Designing a minibinder against a Fur family transcriptional regulator

The chemical problem at this site on a Fur family transcriptional regulator is that hydrophobic and charged groups lie side by side. A mostly helical surface presents proline, alanine, tyrosine and leucine next to arginine, aspartate and lysine, so a binder has to cover the nonpolar parts while leaving the charges with water or a partner. The structures and binding effects described here all come from computation, not from measurement.

The target sequence: MPCKDHEGCITTALEVADRICSEKQLKFTKLRKDILRMIWEEHVPQKAYDLLDKLQTTNHSAKPATVYRTLDFLLKNGFIHKVSSLNAFVGCSDPSNHEECYFLICDSCNEISEYCDPAISSAIRTITDKNQFMVLSTTLEIAGKCNECAQVLD

The starting binder, 67 residues long: NYYLAVVVVDKNGNFKVMTIDAEGLSEKEIIKLARKEARKYFSDGIVFVQPEDEDADYDPEFDLNDN

Co-folded model of the target and the binder:
Amino acid sequence: MPCKDHEGCITTALEVADRICSEKQLKFTKLRKDILRMIWEEHVPQKAYDLLDKLQTTNHSAKPATVYRTLDFLLKNGFIHKVSSLNAFVGCSDPSNHEECYFLICDSCNEISEYCDPAISSAIRTITDKNQFMVLSTTLEIAGKCNECAQVLD
Amino acid sequence: NYYLAVVVVDKNGNFKVMTIDAEGLSEKEIIKLARKEARKYFSDGIVFVQPEDEDADYDPEFDLNDN
Repeated sequence: MPCKDHEGCITTALEVADRICSEKQLKFTKLRKDILRMIWEEHVPQKAYDLLDKLQTTNHSAKPATVYRTLDFLLKNGFIHKVSSLNAFVGCSDPSNHEECYFLICDSCNEISEYCDPAISSAIRTITDKNQFMVLSTTLEIAGKCNECAQVLD
Repeated sequence: NYYLAVVVVDKNGNFKVMTIDAEGLSEKEIIKLARKEARKYFSDGIVFVQPEDEDADYDPEFDLNDN
């Protein structure tokens, strides 16, 4: 998930989310925008309580349910991903193809690369179709070491 | 109908959001219903309840783990 133009990626993600919400007649409230921005601003996946702590610096009334309901909205509409192995959240680079994205997770620095590849989705579909298996969700997270961490002695 | 959002969170931070119809229910009945619905997902989760509203800035009205 590293992005060369971090500010540009944040701006693009917020603009895409605003457009999609407008098309679906969903309210992209200030809270929803603020939490999405917070998730994109960090280079590592953000946990719910990290977001709550940040939100409370500007909104003293924010409570845990405030954050979880917003995360649910952002997940349901494809604006973020939950990284199950870290129980944390990252922004989605391609909300239109949200369900076809998979992750490489560095075990040392927790940096995540999002990889959206139809060939992987097609291979999975081939297997599930052959087994007459109804897919409700797919999670593919690959743990390893990024190039930088692999070159460093433990 | 009087709809409330219920959030249940387990010890690992996994969560689910659901809706209950609290029309005509007392606070005690709401707590029981919210816990019953939450147990469908996590047996030992922490449960939060809020009014069903898309506006951003809620306080939970029924934080079942306060007091």

The binder lays a β-sheet against this surface. Its Ala5, Val7, Val9, Phe15, Val17 and Phe48 cover a patch centred on target Ala65, Tyr68 and Arg69, while hydrogen bonds reach target Arg69, Lys82 and Asn87. Each mutant is made from, and compared with, the best design so far, which I call the reference.

1. V9T+Q50R+E52L changes two strand positions and a loop. Binder Val9 rests on target Tyr68, Gln50 lies against target Ala65 and hydrogen-bonds to target Arg69, and Glu52 grazes that arginine. Probably, these mutations leave the binder holding the target far less tightly, and they are dropped. The model finds no reliable placement, so there are no new contacts to read. A hydroxyl in a hydrophobic contact or a positive charge near the arginine could be responsible, but this mutant cannot separate them.

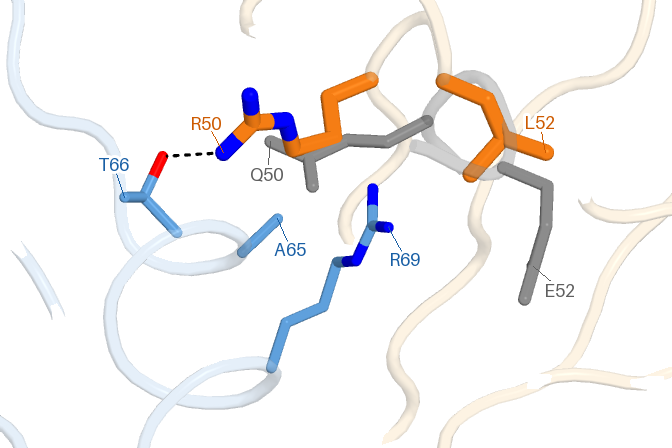
Q50R and E52L beside target Ala65, Thr66 and Arg69, with old side chains in gray, new ones in orange and target residues in blue. Only one of the repeated predictions is pictured each time, with dashes for its possible hydrogen bonds; the discussion ignores those that don't recur across predictions.

2. D57P replaces a loop aspartate that only brushes target Leu31 and Ser61. Should the binder carry D57P, its predicted affinity will hold about steady, so the reference stays. The proline makes no lasting contact, and the backbone of binder Asp53 loses its hydrogen bond to target Arg69. That bond seems to be worth little.

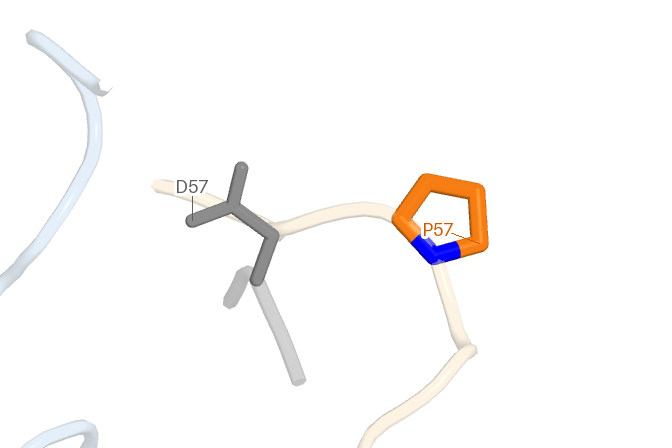
D57P, with the old binder laid onto the new pose and no target residue near enough to draw.

3. E52M exchanges the loop glutamate at the fringe of target Arg69 for an uncharged side chain. For this mutant, computed affinity rises, and it becomes the reference. Met52 still only grazes the arginine, but the pose shifts. Binder Gln50, Pro51 and Asp53 give up their hydrogen bonds to target Arg69. Gln50 now bonds to the backbone of target Thr66, the backbone of binder Asp57 to target Arg32, and binder Asp59 to the backbone of target Lys27. The methionine's own contact does not explain the gain, which may come from this reseating.

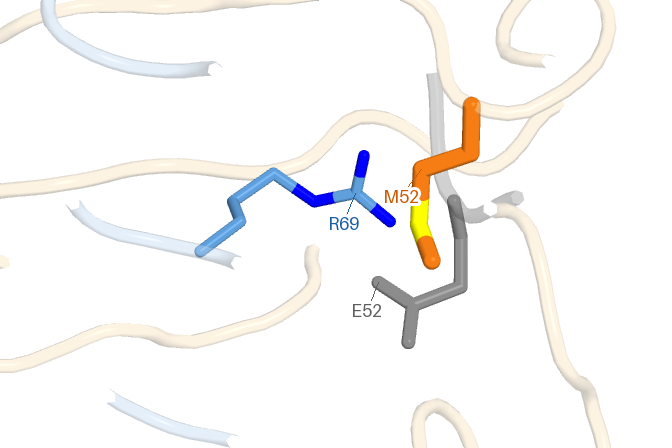
E52M beside target Arg69.

4. In N12K+R35Q+F48Y, the old loop residue Asn12 bonds through its backbone to target Asn87, helical Arg35 has no regular partner on the target, and Phe48 on the third strand sits against target Pro64. The modelled interaction is essentially unaffected, and the mutations are not kept. Lys12 retains the backbone bond and Gln35 stays out of contact. Tyr48 covers target Pro64 and Ala65 and hydrogen-bonds to target Tyr49, a bond that may only repay the cost of taking the hydroxyl out of water.

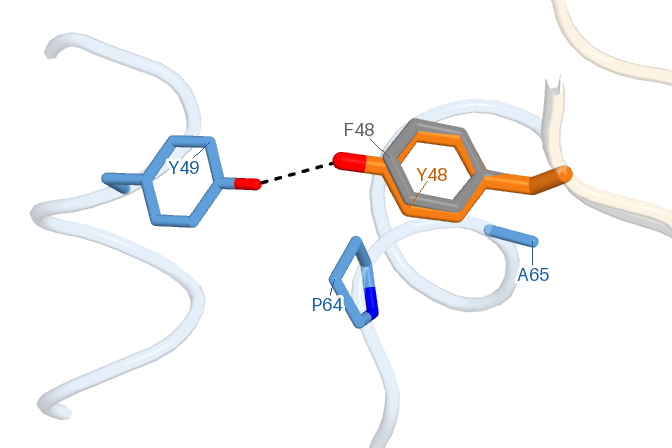
F48Y with target Tyr49, Pro64 and Ala65.

5. F62Y adds a hydroxyl to a fourth-strand ring that lies against target Asp72, Phe73 and Lys76. Probably, F62Y leaves the binder holding the target about as tightly, and the reference is unchanged. Tyr62 keeps only the contact with target Phe73, while binder Asp57 and Asp59 lose polar links to target Arg32 and Lys27. I infer that this flank can loosen somewhat at little cost.

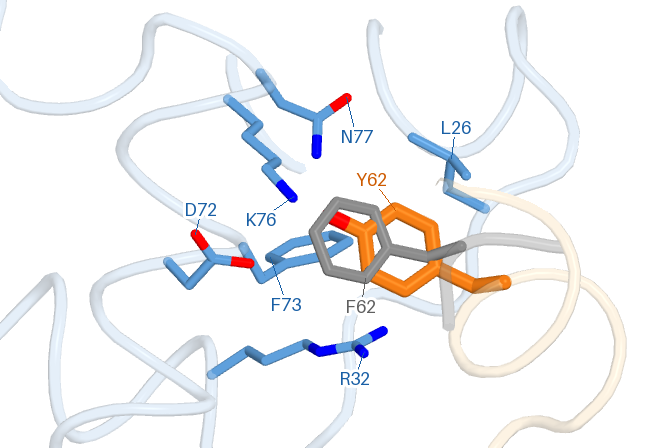
F62Y among target Leu26, Arg32, Asp72, Phe73, Lys76 and Asn77.

6. N14L puts a hydrocarbon of similar size where the second-strand asparagine hydrogen-bonds to target Lys82. Should the binder carry N14L, its affinity is expected to fall, so Asn14 stays. Leucine hardly reaches the lysine and has no side-chain acceptor for its ammonium group, which is the simplest explanation. There are also distant changes, including loss of the salt bridge between binder Asp63 and target Arg69.

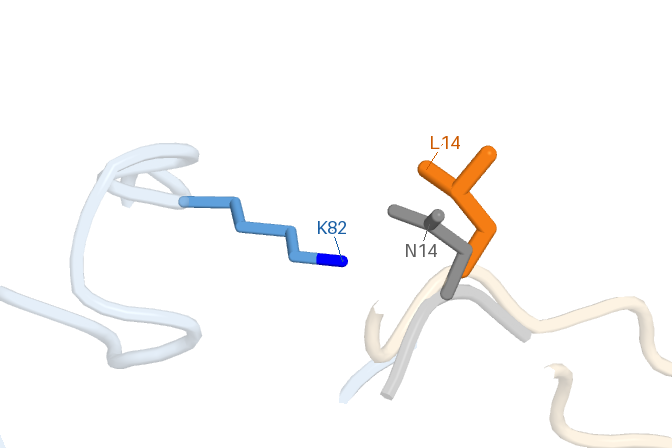
N14L beside target Lys82.

7. V7A+F15A+F48A trims three strand side chains to methyl groups. Binder Val7 touches target Ala65 and Tyr68, Phe15 spans target Tyr68, Leu71, Asp72, Leu75 and Phe89, and binder Phe48 meets target Pro64. For this mutant, predicted affinity falls steeply, and it is discarded. No convincing complex emerges. These side chains probably supply much of the buried hydrophobic surface, though their individual shares cannot be told from a joint change.

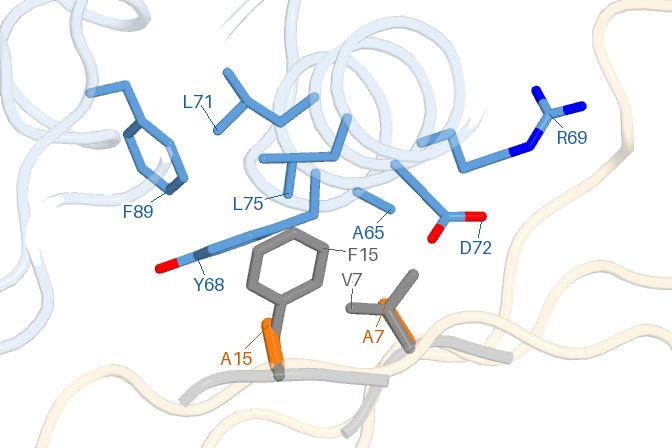
F15A and V7A laid onto the earlier design's pose, facing target residues that include Ala65, Tyr68, Leu75 and Phe89.

8. D57E+D59L+F62V alters the fourth strand and the loop before it. Binder Asp57 engages target Thr29, Leu31 and Arg32; Asp59 touches target Lys27 and pairs with the same arginine; and Phe62 leans on target Asp72, Phe73 and Lys76. The computed interaction suffers, and the reference stands. None of the new residues holds a contact, and the pose shifts, returning binder Gln50 and Pro51 to target Arg69. Releasing the whole flank apparently costs more than those restored bonds recover.

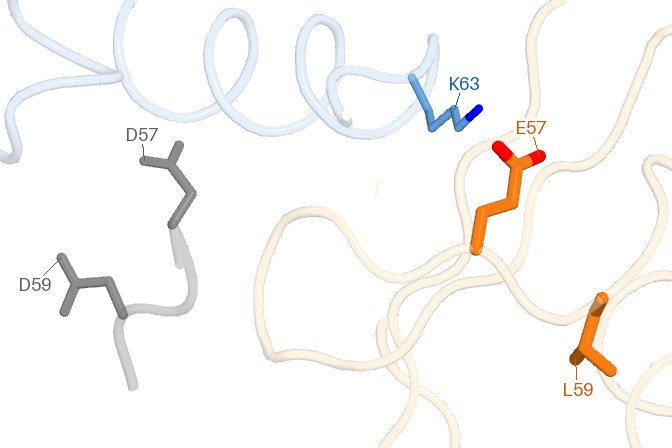
D57E and D59L near target Lys63, with the old binder laid onto the new pose.

9. V17K replaces a second-strand valine that lies against both target Arg69 and Asp72. Probably, V17K leaves the binder holding the target much less tightly, and it is not kept. The model cannot settle on a bound position. Lysine might in principle pair with the aspartate, but I suspect that a long, positively charged side chain fits poorly so close to the arginine.

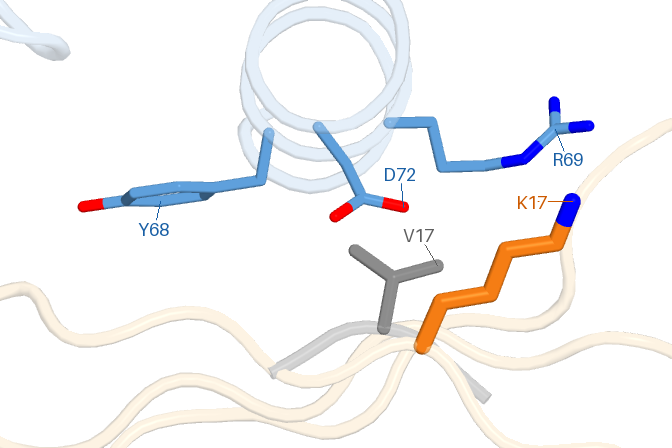
V17K laid onto the earlier design's pose, with target Tyr68, Arg69 and Asp72.

10. N12A shortens the loop residue whose backbone hydrogen-bonds to target Asn87. Should the binder carry N12A, its modelled affinity will hold roughly steady, and the reference remains. Ala12 makes the same bond, although binder Asp57 loses its backbone bond to target Arg32. Asparagine, lysine and alanine all preserve the link at position 12, as one would expect of a main-chain contact.

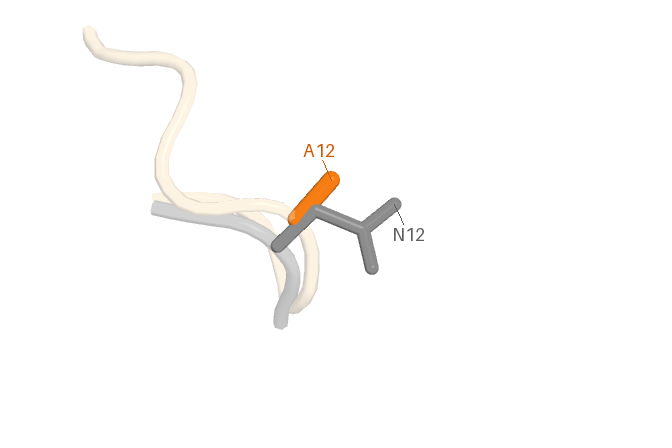
N12A, with no target residue close enough to be shown.

11. F15Y adds a hydroxyl to the second-strand ring nestled among target Tyr68, Leu71, Asp72, Leu75 and Phe89. For the F15Y mutant, predicted affinity relative to the reference falls, so phenylalanine stays. Tyr15 keeps only the target's two aromatic residues as partners, and binder Asp59 loses its polar links to target Lys27 and Arg32. The hydroxyl is probably hard to accommodate near the leucines, whose side chains offer it no hydrogen bond.

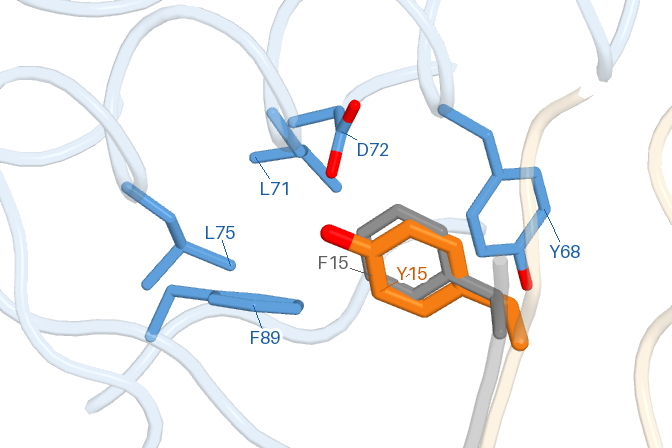
F15Y among target Tyr68, Leu71, Asp72, Leu75 and Phe89.

12. N14D+P51D+P60L changes the asparagine bonded to target Lys82, together with a loop proline and a fourth-strand proline, neither in lasting contact with the target. The predicted interaction benefits, and this mutant, which retains E52M, becomes the reference. Asp14 forms a salt bridge with target Lys82, the Asp51 backbone bonds to target Arg69, and Leu60 stays free of the target. The pose shifts so that binder Val7 and Gln50 also reach that arginine and binder Phe48 meets target Ala65, while binder Phe15 leaves target Leu71 and Leu75. The charge pair is an attractive explanation, consistent with N14L, but removing the prolines may matter as much.

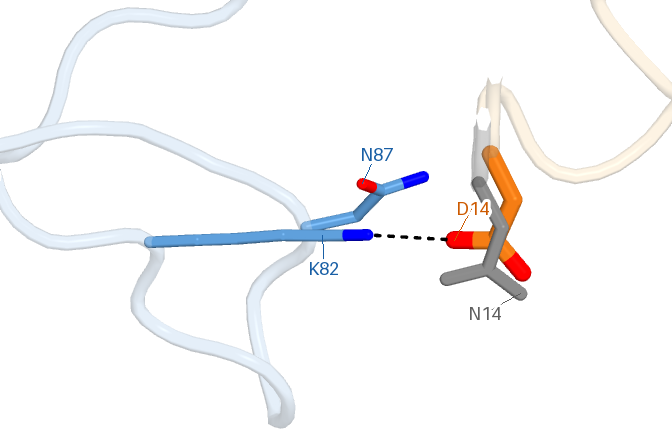
N14D with target Lys82 and Asn87.

13. V9F enlarges the first-strand valine that rests on target Tyr68. Probably, V9F leaves the binder holding the target far less tightly, and it is set aside. Phe9 keeps the tyrosine contact and extends to target Pro64, but binder Gln50 loses its hold on target Ala65 and Thr66. The ring may prop the sheet away from the helix, so that touching more locally means fitting less well overall.

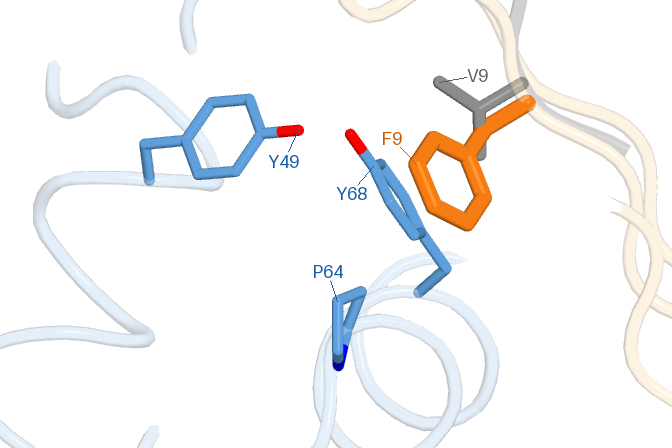
V9F with target Tyr49, Pro64 and Tyr68.

14. V17R returns to the binder valine lying against target Arg69 and Asp72. Should the binder carry V17R, its computed affinity will fall sharply, so valine stays. Arg17 still touches both residues, but brings its positive charge close to that of target Arg69. Repulsion, perhaps with crowding, would account for both this result and V17K.

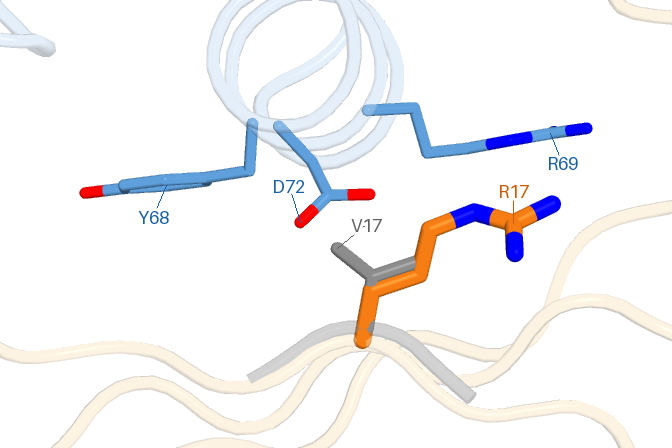
V17R with target Tyr68, Arg69 and Asp72.

15. V7M puts a longer, flexible side chain on the first strand, where valine touches target Ala65, Tyr68 and Arg69. For this mutant, expected affinity falls a long way, and the reference holds. Met7 loses target Tyr68, and binder Gln50 loses its bond to target Thr66. New contacts from binder Phe15 to target Leu71 and from binder Phe48 to target Tyr68 do not compensate. A compact, β-branched residue probably lets the sheet sit closer to the helix.

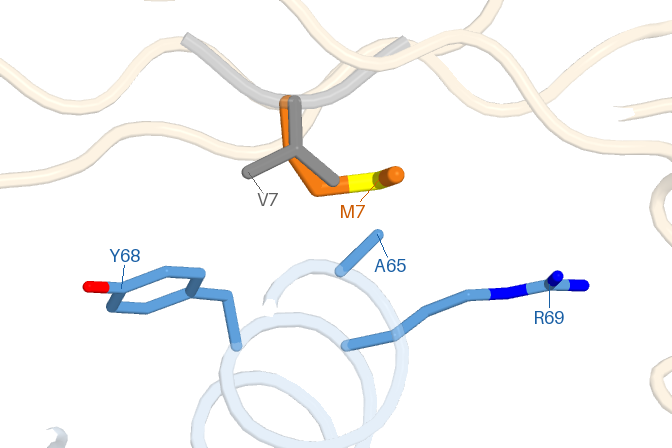
V7M with target Ala65, Tyr68 and Arg69.

16. Q50R+D51A+M52L changes the end of the third strand and the following loop. Gln50 touches target Ala65 and bonds to target Thr66 and Arg69, while Asp51 and Met52 bond to that arginine through their backbones. The modelled interaction is largely unaffected, and the reference is retained. Arg50 lies along target Lys63 and Ala65 and bonds to target Thr66 and the Ser61 backbone. Leu52 keeps its backbone bond, Ala51 only skims target Arg69, and binder Glu54 picks up target Thr66. Such gains seem to balance the losses, which include the salt bridge from binder Asp59 to target Lys63. Since Arg50 and Leu52 also appear in the first mutant, suspicion there turns to V9T, though the backgrounds differ.

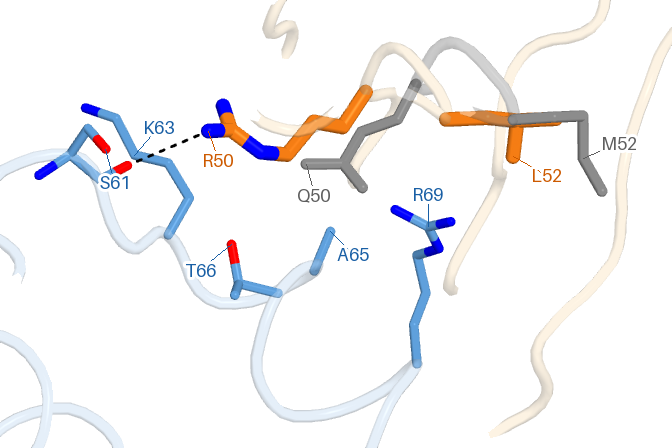
Q50R and M52L with target Ser61, Lys63, Ala65, Thr66 and Arg69.

17. F15N substitutes a small amide for the ring that now contacts target Tyr68, Asp72 and Phe89. Probably, F15N leaves the binder with a far weaker grip, and it is dropped. Asn15 reaches only target Tyr68, and neighbouring binder Asp14 loses its salt bridge to target Lys82, although binder Glu54 gains a bond to target Thr29. The ring seems both to bury hydrophobic surface and to help position its strand.

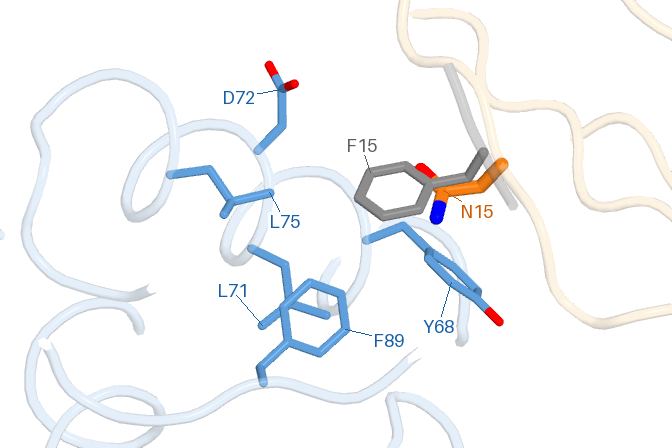
F15N among target Tyr68, Leu71, Asp72, Leu75 and Phe89.

18. A56G removes the methyl group of a loop alanine that touches target Leu31 in the starting design but has no persistent contact in the reference. Should the binder carry A56G, its predicted affinity will hardly move, and alanine stays. Glycine finds no partner either, so there is presumably little at stake here.

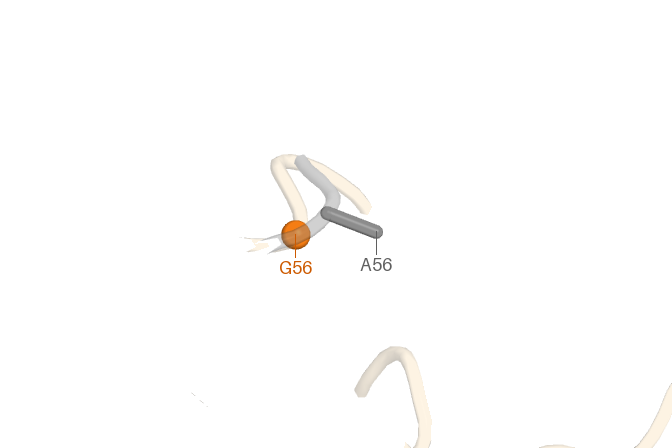
A56G, with no target residue within drawing distance.

19. E54P replaces a loop glutamate that makes only glancing contact with target Leu31, Arg69 and Thr70. For the E54P mutant, computed affinity stays about level, and the mutation is not adopted. Pro54 just brushes target Thr66 and Arg69. Taken with D57P and A56G, this suggests that the loop tolerates both stiffer and more flexible residues.

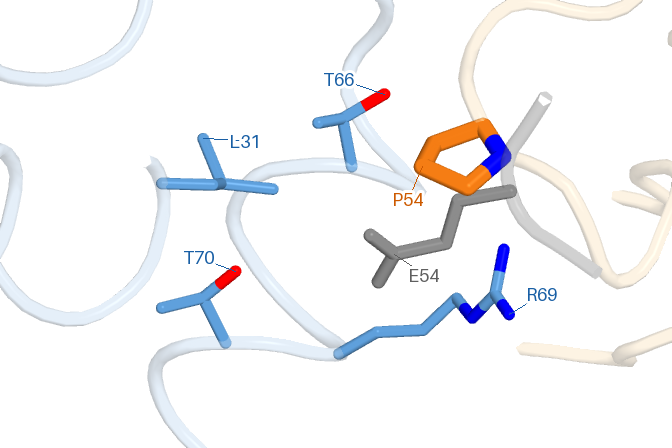
E54P with target Leu31, Thr66, Arg69 and Thr70.

The best design is therefore mutant 12, which carries N14D+P51D+E52M+P60L relative to the start. It is predicted to bind far better than the starting design, and its interface is modelled with confidence.

Its sequence: NYYLAVVVVDKNGDFKVMTIDAEGLSEKEIIKLARKEARKYFSDGIVFVQDMDEDADYDLEFDLNDN

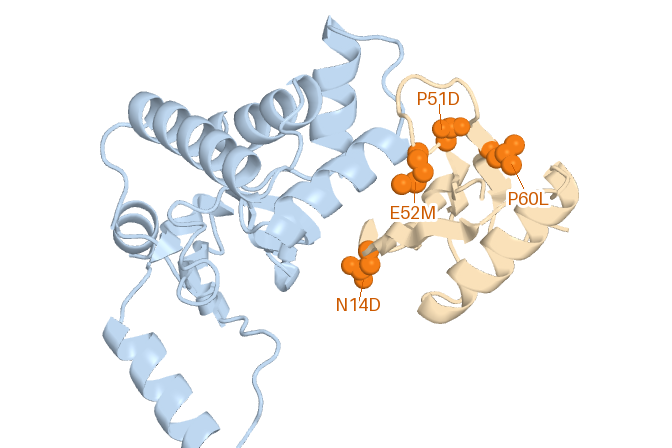
The whole final complex, with the target in pale blue, the binder in pale orange and the side chains that differ from the start as orange spheres.

What the predictions favor against this target is a closely fitted hydrophobic sheet face. Binder positions 7, 9 and 17 do best with compact valines over target Ala65, Tyr68, Arg69 and Asp72. Binder position 15 prefers phenylalanine, set against target Tyr68 and Phe89, to either tyrosine or asparagine. An aromatic ring at binder position 48 covers target Pro64, and tyrosine appears acceptable there. The things to avoid are extra bulk at 7 or 9, positive charge at 17, polarity at 15, and stripping the face down to alanine.

Around that core, the predictions favor a hydrogen-bond acceptor at binder position 14 for target Lys82, with aspartate in the best design although it is never tested alone. They also favor methionine over glutamate at 52, and accommodate a long polar side chain at 50 that reaches target Thr66. Binder positions 12, 51 and 52 make their hydrogen bonds through the backbone. The loop from 54 to 57 tolerates the single changes tried, but giving up the flanking contacts of 57, 59 and 62 all at once is predicted to weaken binding.